User: How can a small helical protein grip a surface where charged and greasy side chains lie side by side? The target is the subtilin biosynthesis sensor protein SpaK from Eubacteriales, possibly a single domain of it, and the binder has 89 residues.

Target: MAFKCVNELDKFMFQDAEVKKMELNPGLMTMVLLGVAAKHNNPSNDTLTDRYLDDTELRFKSPVITRFLLEGAKYYDANNVLQREVPDQDIPEEQFKEIFRKIQEDGKVFVVTPKPAKNGGACCCEIAVDVEEDTYWIEVEFEKAVVEWEHFLNKVQA

Starting binder: PSEEERKRMIKEALELIEEVVKDFKKVVARYKREIKDKEKREKKIKGAIRRGLKYLEYLMRINGKEKLRKYVPGLFDFLEEKLEKVAKN

This is the structural model for those sequences.
């Protein structure tokens, strides 16, 4: 029996989940994640505890990637003064499939953060994924986000 | 900044640190349960500490609190020490 949540990304814990699948197709962006948990306030979670999920599918319907970059770096001295900055590097569209493949093979979620809709329009989400020493940032606009899984697993220990 | 403003900034910084520590405890508990090789587990935890520092910077950015780095000296060192203590428990 499958569970499904629509537009409730803030009711899950995605940090440190491993990426099993990362695809962008017309009308649909799909991620399959291992190690996601549902928060205790998630409508589908009827317990008092956060709970791990089995393989979790995250689908963005009618997606538009509005930002895709490789994170740079900032270097500060002992007085917290910025000394050097490596700028973020935009990912050209022709490289999207290659980077998605890298993420699918070795990606680990850093954040999945819903953002305020731009101009009163589509929903928006910021996703960061680590691949080895690199961090990729994706900003996606979408009509809706669906999270789907089959079973609740063990409770998350603090 | 005035003494009152400085106290407020310290309180704001501690609130963000509390959030990072909460998430870090969850990650450490998972690693201790899932990774039995002590050396591999310690390496993973060290990586999680670095990610926790990065998470504080992220929280500061999305909440418009980047100035805390300048006005609350030792903020990141304090967090790192706290995460190291949590990892030992």
């Amino acid at each position: 029996m499958a569970f499904k949540c629509v537009n409730e990304l803030d009711k899950f814990m995605f940090q440190d989940a491993e990426v099993k699948k990362m695809e962008l197709n017309p009308g649909l962006m799909t991620m399959v994640l291992l190690g996601v948990a549902a928060k205790h306030n998630n409508p589908s979670n009827d317990t008092l505890t956060d709970r791990y999920l089995d393989d979790t599918e995250l689908r963005f319907k009618s997606p538009v990637i509005t930002r895709f970059l490789l994170e740079g770096a900032k270097y500060y001295d002992a007085n917290n003064v910025l000394q050097r900055e490596v700028p973020d590097q935009d990912i050209p569209e022709e490289q999207f499939k290659e980077i998605f493949r890298k993420i699918q093979e070795d990606g680990k979620v850093f954040v999945v953060t819903p953002k305020p809709a731009k101009n009163g329009g589509a929903c928006c989400c910021e996703i960061a994924v680590d691949v080895e020493e690199d961090t990729y940032w994706i900003e996606v606009e979408f009509e809706k986000a669906v999270v789907e899984w089959e079973h609740f697993l063990n409770k998350v220990q603090a | 900044p005035s003494e009152e403003e400085r106290k407020r900034m310290i309180k704001e910084a501690l609130e963000l640190i509390e959030e990072v520590v909460k998430d870090f405890k969850k990650v450490v508990a998972r690693y201790k349960r899932e990774i039995k090789d002590k050396e591999k587990r310690e390496k993973k935890i060290k990586g999680a500490i670095r990610r926790g520092l990065k998470y504080l910077e992220y929280l500061m950015r999305i909440n418009g609190k980047e100035k805390l780095r300048k006005y609350v000296p030792g903020l990141f060192d304090f967090l790192e020490e706290k995460l190291e203590k949590v990892a030992k428990n």

Expert: It has to cover nonpolar surface while giving buried polar groups partners to replace the water they lose. Here the target's strands carry Phe110, Val111 and Trp137 alongside Asp16, Lys108 and Asp130, and its loops add Met13, Gln15 and Tyr52. Every structure and binding outcome discussed here is computed, not measured.

User: True or false: R51M weakens binding to the target.

Expert: False; predicted binding barely shifts. Binder Arg51, on helix 2, forms salt bridges with target Asp16 and Asp130 but sits near the target's positive Lys108. Methionine gives up the bridges and rests against target Gln15, Asp16, Lys108 and Phe110, so packing and reduced repulsion may offset the loss. The starting design remains the incumbent, the best so far.

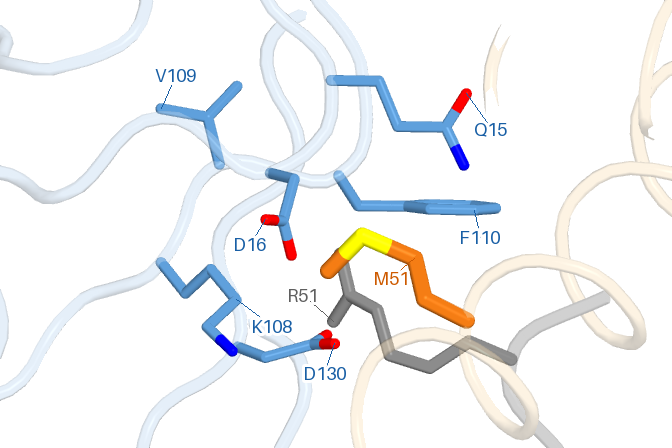
R51M, with the old side chain gray, the new one orange, and target residues including Asp16, Lys108 and Asp130 blue. In every panel, a dashed line is a polar contact in that particular model; the discussion ignores those that don't recur across predictions.

User: What is the expected binding outcome of R30I/R61D/R69K?

Expert: Probably greatly diminished binding. The mutant cannot be placed reliably, so its contacts are unknown. Binder Arg30, on helix 1, hydrogen-bonds to the backbone of target Asp16, which an isoleucine side chain cannot do, and R61D may put an acid near target Glu126. No single mutation can be blamed.

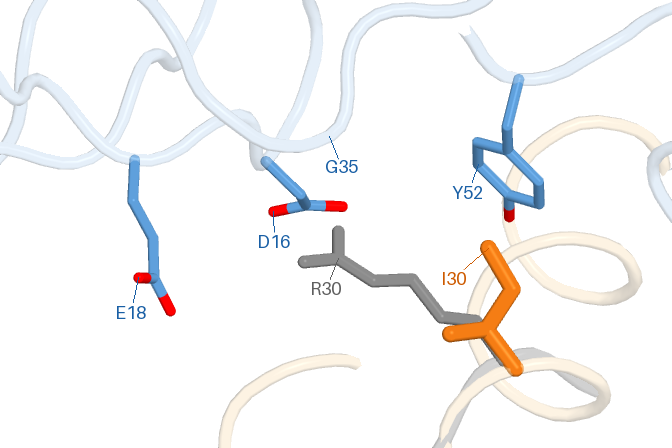
R30I laid onto the incumbent's pose, near target Asp16, Gly35 and Tyr52.

User: Suppose Y58W is introduced. What happens to binding?

Expert: It is predicted to weaken. Either ring on helix 2 lies against target Phe110, Val111 and Trp137, but only tyrosine hydrogen-bonds to target Thr113 and Glu126. Its hydroxyl seems to suit the polar rim of this greasy patch.

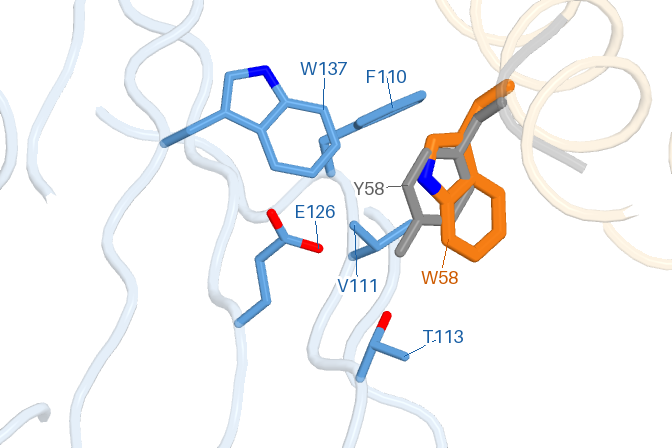
Y58W among target Phe110, Val111, Thr113, Glu126 and Trp137.

User: Say what D77N does to the interaction.

Expert: Nothing notable; the modelled interaction holds. Neither aspartate nor asparagine at this helix 3 position keeps contact with the target, and the mutation is not retained.

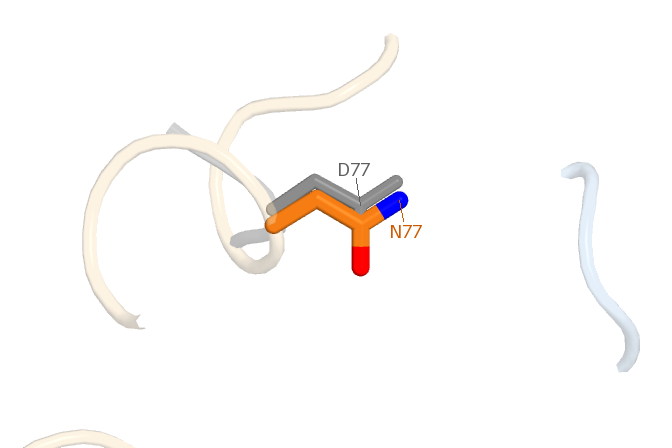
D77N, with no target residue near enough to draw.

User: Is V27I an improvement or a regression over the incumbent?

Expert: A large predicted improvement, and it becomes the incumbent. Binder Val27, on helix 1, only grazes target Asp16, whereas isoleucine nestles against target Gln15 and Asp16. The extra carbon may seat the helix better, since binder Asp23 now meets target Met13, and binder Lys26 reaches target Asp50 and Tyr52.

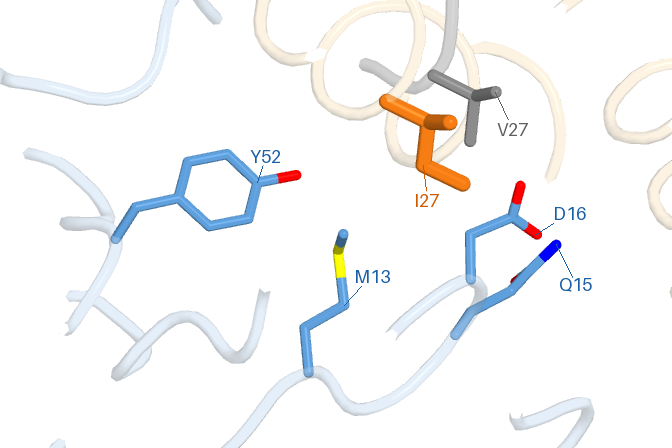
V27I beside target Met13, Gln15, Asp16 and Tyr52.

User: True or false: K26Y/R69P makes a weaker binder.

Expert: False, it is predicted to be stronger, and both mutations carry forward. At binder position 26, tyrosine trades lysine's salt bridge with target Asp50 for a hydrogen bond to that residue's backbone, and leans on target Tyr52. Binder Pro69, in a loop, lacks arginine's contacts with target Tyr76 and Asn80. The aromatic packing is a plausible cause, though the mutations come together.

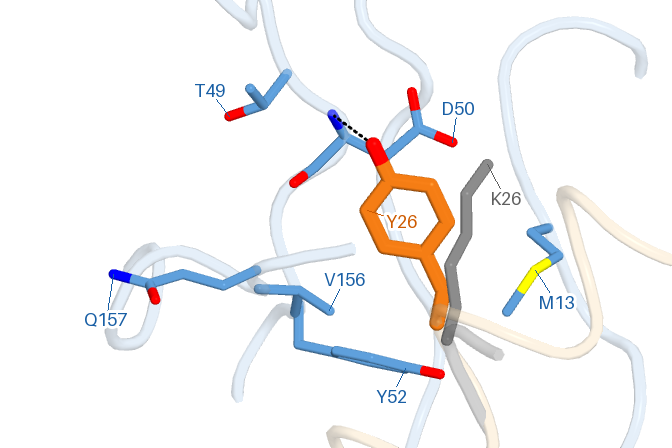
K26Y near target Asp50, Tyr52 and Val156.

User: What outcome is expected for A29E?

Expert: Probably much diminished binding. Binder Ala29 brushes target Val156 and Gln157, while glutamate finds no lasting partner. Binder Tyr26 also loses its bond to the target Asp50 backbone, and binder Lys44 its salt bridge with target Glu18. A larger, charged side chain may unsettle helix 1.

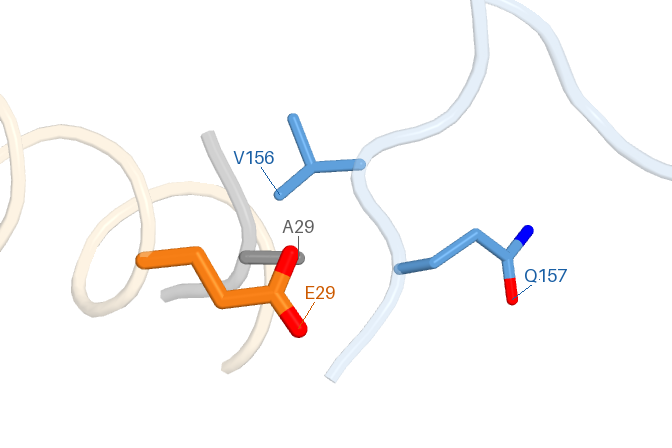
A29E beside target Val156 and Gln157.

User: Suppose I27W/Y55I is introduced. What happens?

Expert: Predicted binding weakens sharply, and no dependable complex emerges. Binder Ile27 normally fits against target Gln15 and Asp16, and binder Tyr55, on helix 2, against target Gln15, Phe110 and Val111. Tryptophan may be too bulky, but losing the tyrosine could contribute.

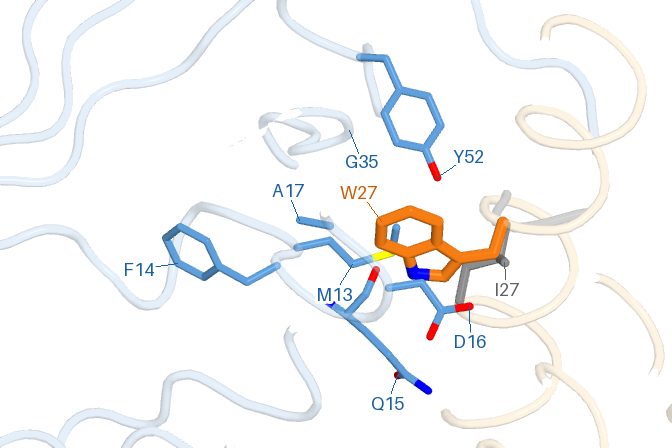
I27W laid onto the incumbent's pose, near target Gln15, Asp16 and Tyr52.

User: Say what Y26K/I27V/G52S does to the interaction.

Expert: It loosens the modelled interaction. Binder Lys26 regains the salt bridge with target Asp50 but lacks the ring's packing against target Tyr52, and binder Val27 falls short of target Gln15. Binder Ser52, like glycine, only skims that glutamine. Poorer helix 1 packing is a likely explanation.

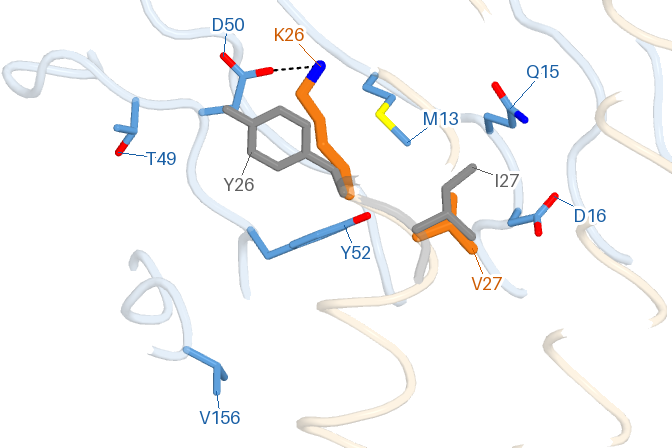
Y26K and I27V near target Gln15, Asp16, Asp50 and Tyr52.

User: Is the E12Q/D23Y/I27V mutant an improvement or a regression?

Expert: A large predicted regression. Binder position 12 stays off the interface, and binder Tyr23 keeps aspartate's contact with target Met13 while adding target Gln15. Binder Val27 loses that glutamine, and binder Tyr26 bonds to target Asp50's side chain instead of its backbone. The added ring apparently cannot stand in for isoleucine.

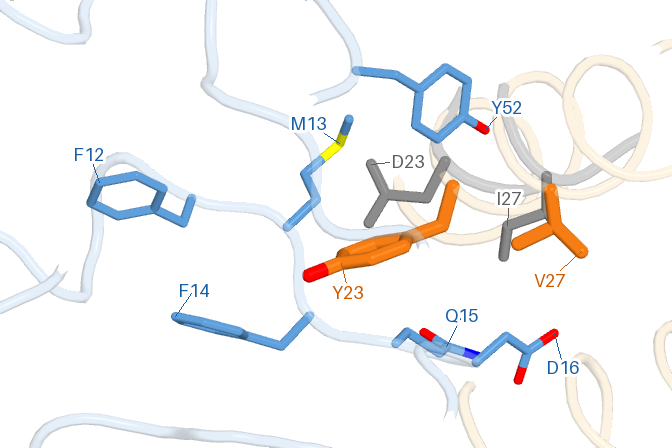
I27V and D23Y beside target Met13, Gln15 and Asp16.

User: True or false: K22R/I27H weakens binding.

Expert: True, and by a wide predicted margin. Arginine at binder position 22 preserves the salt bridge with target Asp50, which points suspicion at histidine. It hydrogen-bonds to the backbone of target Gln15 and touches target Asp16 and Gly35, while binder Arg30 loses its hold on those last residues. The ring may displace a useful neighbour.

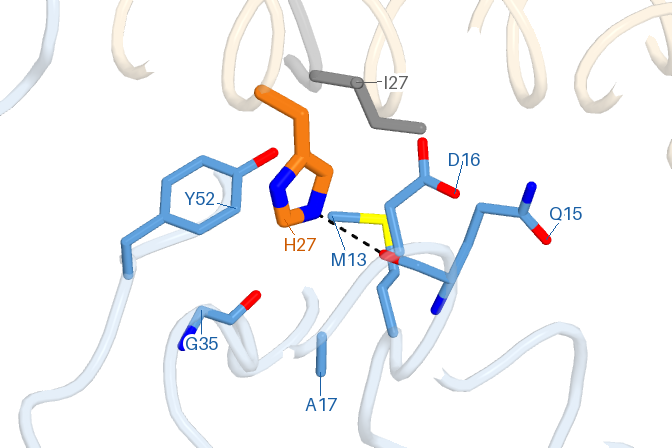
I27H near target Gln15, Asp16 and Gly35.

User: What is the expected outcome of R33S/G52N/M60I?

Expert: Probably improved binding, and this mutant becomes the incumbent. Binder Asn52, on helix 2, hydrogen-bonds to target Gln15, which glycine hardly reaches, although binder Tyr55 lets go of that glutamine. R33S removes faint contacts with target Leu153 and Asn154, and binder position 60 stays off the target. The new bond may explain the gain, but it is not isolated.

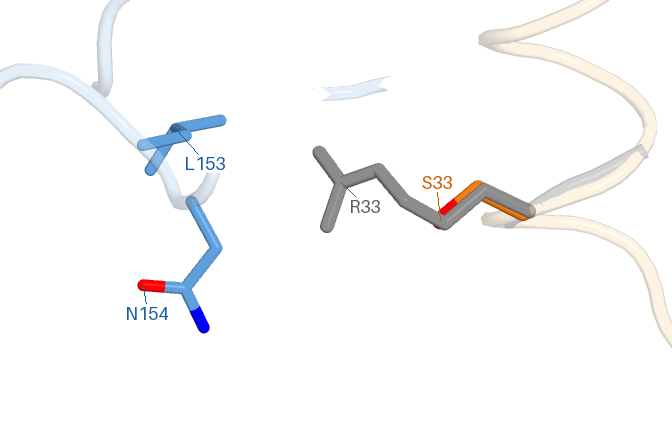
R33S near target Leu153 and Asn154.

User: Suppose Y26K/N52G is introduced. What happens to binding?

Expert: It is expected to weaken. Binder Gly52 cannot make asparagine's hydrogen bond to target Gln15. Binder Lys26 still touches target Tyr52, but swaps the bond to target Asp50's backbone for a salt bridge. This suggests that at least one of the replaced residues matters, without saying which.

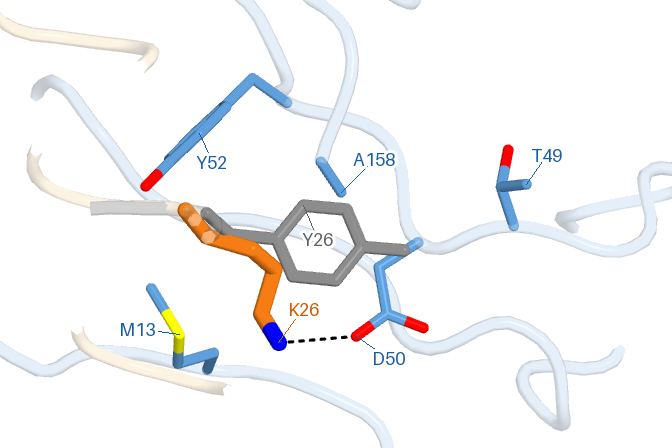
Y26K among target Met13, Asp50, Tyr52 and Ala158.

User: Say what I27H/R51Y does to the interaction.

Expert: It greatly loosens the predicted interaction, leaving the binder's placement uncertain. Tyrosine cannot reproduce binder Arg51's salt bridges with target Asp16 and Asp130, yet methionine loses them harmlessly in the starting design. Tyrosine's bulk, or histidine replacing the isoleucine against target Gln15, seems a likelier cause.

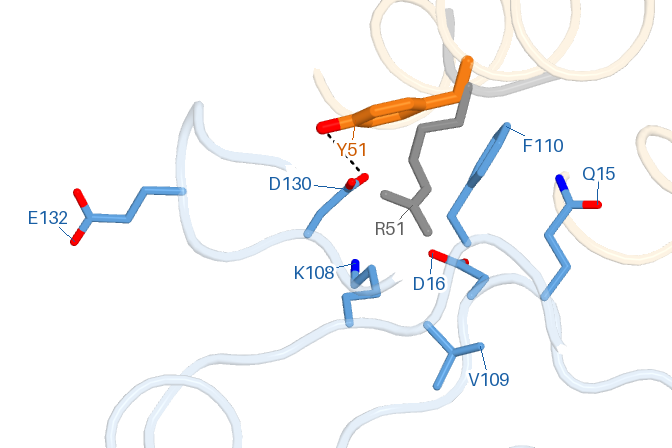
R51Y near target Asp16, Lys108, Phe110 and Asp130.

User: Is Y55L an improvement or a regression over the incumbent?

Expert: Neither; predicted binding is on par, and tyrosine stays. Leucine keeps the contact with target Phe110 and drops that with target Val111. Nonpolar cover for the phenylalanine may be enough here.

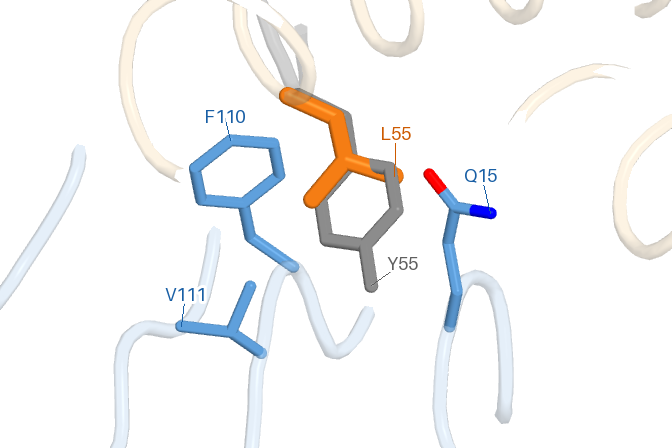
Y55L beside target Gln15, Phe110 and Val111.

User: True or false: D23F/I27F/R30S makes a weaker binder.

Expert: True, far weaker as modelled. The phenylalanines maintain contact with target Met13, Gln15 and Asp16, but binder Ser30 loses arginine's bond to the target Asp16 backbone and scarcely reaches target Tyr52. Binder Tyr26 also loses its hydrogen bonds. The short serine, the added bulk, or both may shift helix 1.

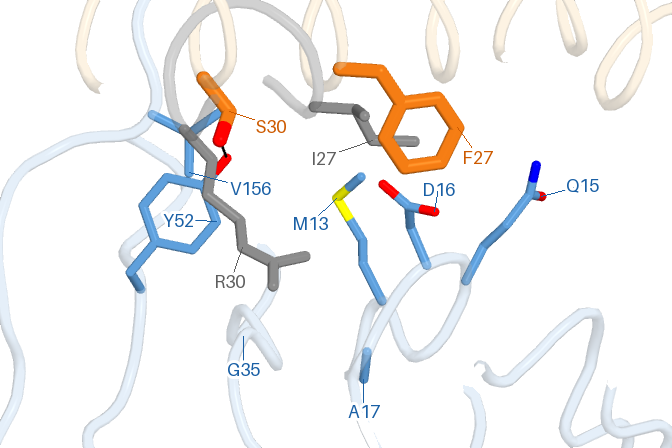
R30S and I27F near target Gln15, Asp16, Gly35 and Tyr52.

User: What binding outcome is expected for R51L/Y58W?

Expert: Probably severely diminished binding, with no trustworthy arrangement to inspect. Leucine cannot form salt bridges with target Asp16 and Asp130, and tryptophan lacks the hydroxyl that serves target Thr113 and Glu126. Y58W alone costs less in the starting design, so losing these helix 2 polar anchors together may compound the damage.

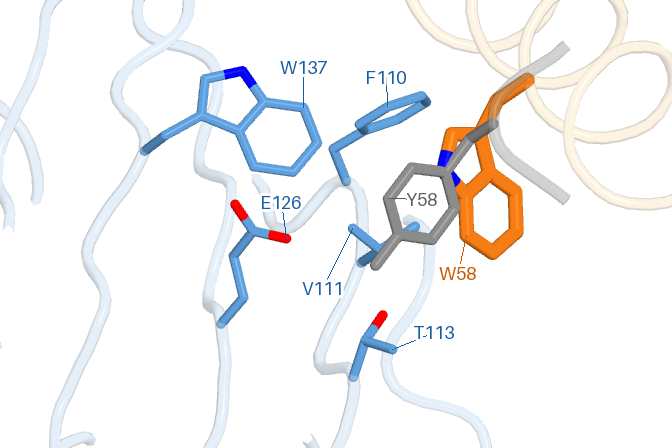
Y58W with target Phe110, Thr113, Glu126 and Trp137.

User: Suppose I27V is introduced alone. What happens?

Expert: Computed binding weakens greatly. Valine keeps target Asp16 but loses target Gln15, while binder Tyr26 gives up its packing against target Tyr52 and its bond to the target Asp50 backbone. This mirrors V27I and suggests that isoleucine helps position its neighbour. The contacts do not explain why Y26K/I27V/G52S suffers less.

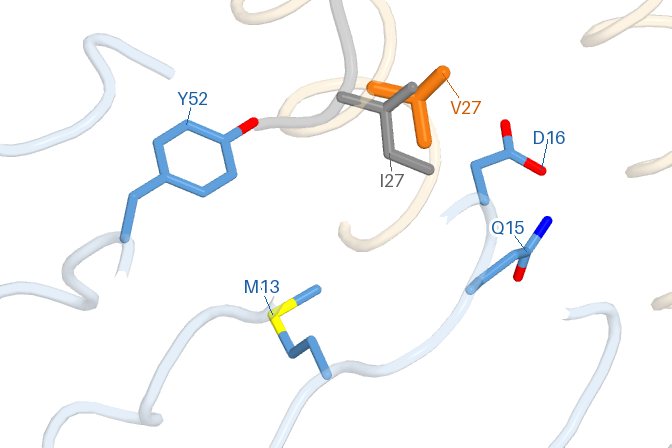
I27V beside target Met13, Gln15, Asp16 and Tyr52.

User: Which design is best overall?

Expert: The incumbent carrying K26Y/V27I/R33S/G52N/M60I/R69P, which is predicted to bind far better than the start, with a confidently modelled interface.

Final binder: PSEEERKRMIKEALELIEEVVKDFKYIVARYKSEIKDKEKREKKIKGAIRRNLKYLEYLIRINGKEKLPKYVPGLFDFLEEKLEKVAKN

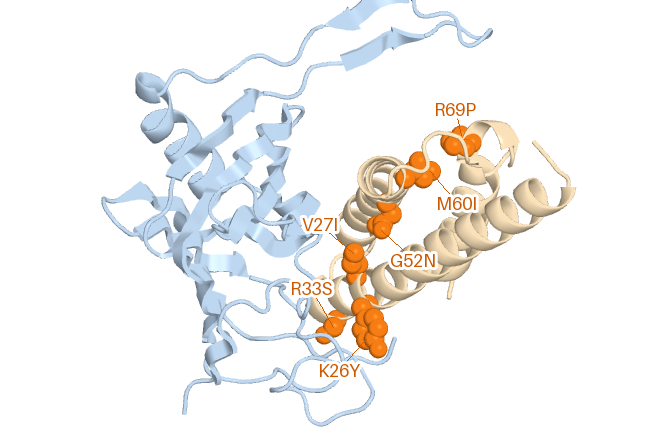
The whole final complex, target pale blue and binder pale orange, with side chains that differ from the start as orange spheres.

User: What does this target want from a binder?

Expert: On binder helix 1, the predictions most clearly favor isoleucine at position 27, against target Gln15 and Asp16. Valine appears too short, and every mutant with a ring there fares badly, though always alongside other mutations. They also favor a small alanine at 29 and, on evidence from combined mutations, tyrosine at 26 and arginine at 30, which bond to the target's backbone and lie against its Tyr52.

On binder helix 2, they favor tyrosine at 58, which covers the greasy patch while bonding to target Thr113 and Glu126, and perhaps asparagine at 52 as a partner for target Gln15. Binder position 51 accepts arginine or methionine, and 55 tyrosine or leucine.

The predictions argue against valine or rings at binder position 27, glutamate at 29, tryptophan at 58 and, less certainly, shorter side chains at 30. Overall they favor closely fitted packing supported by well-placed hydrogen bonds.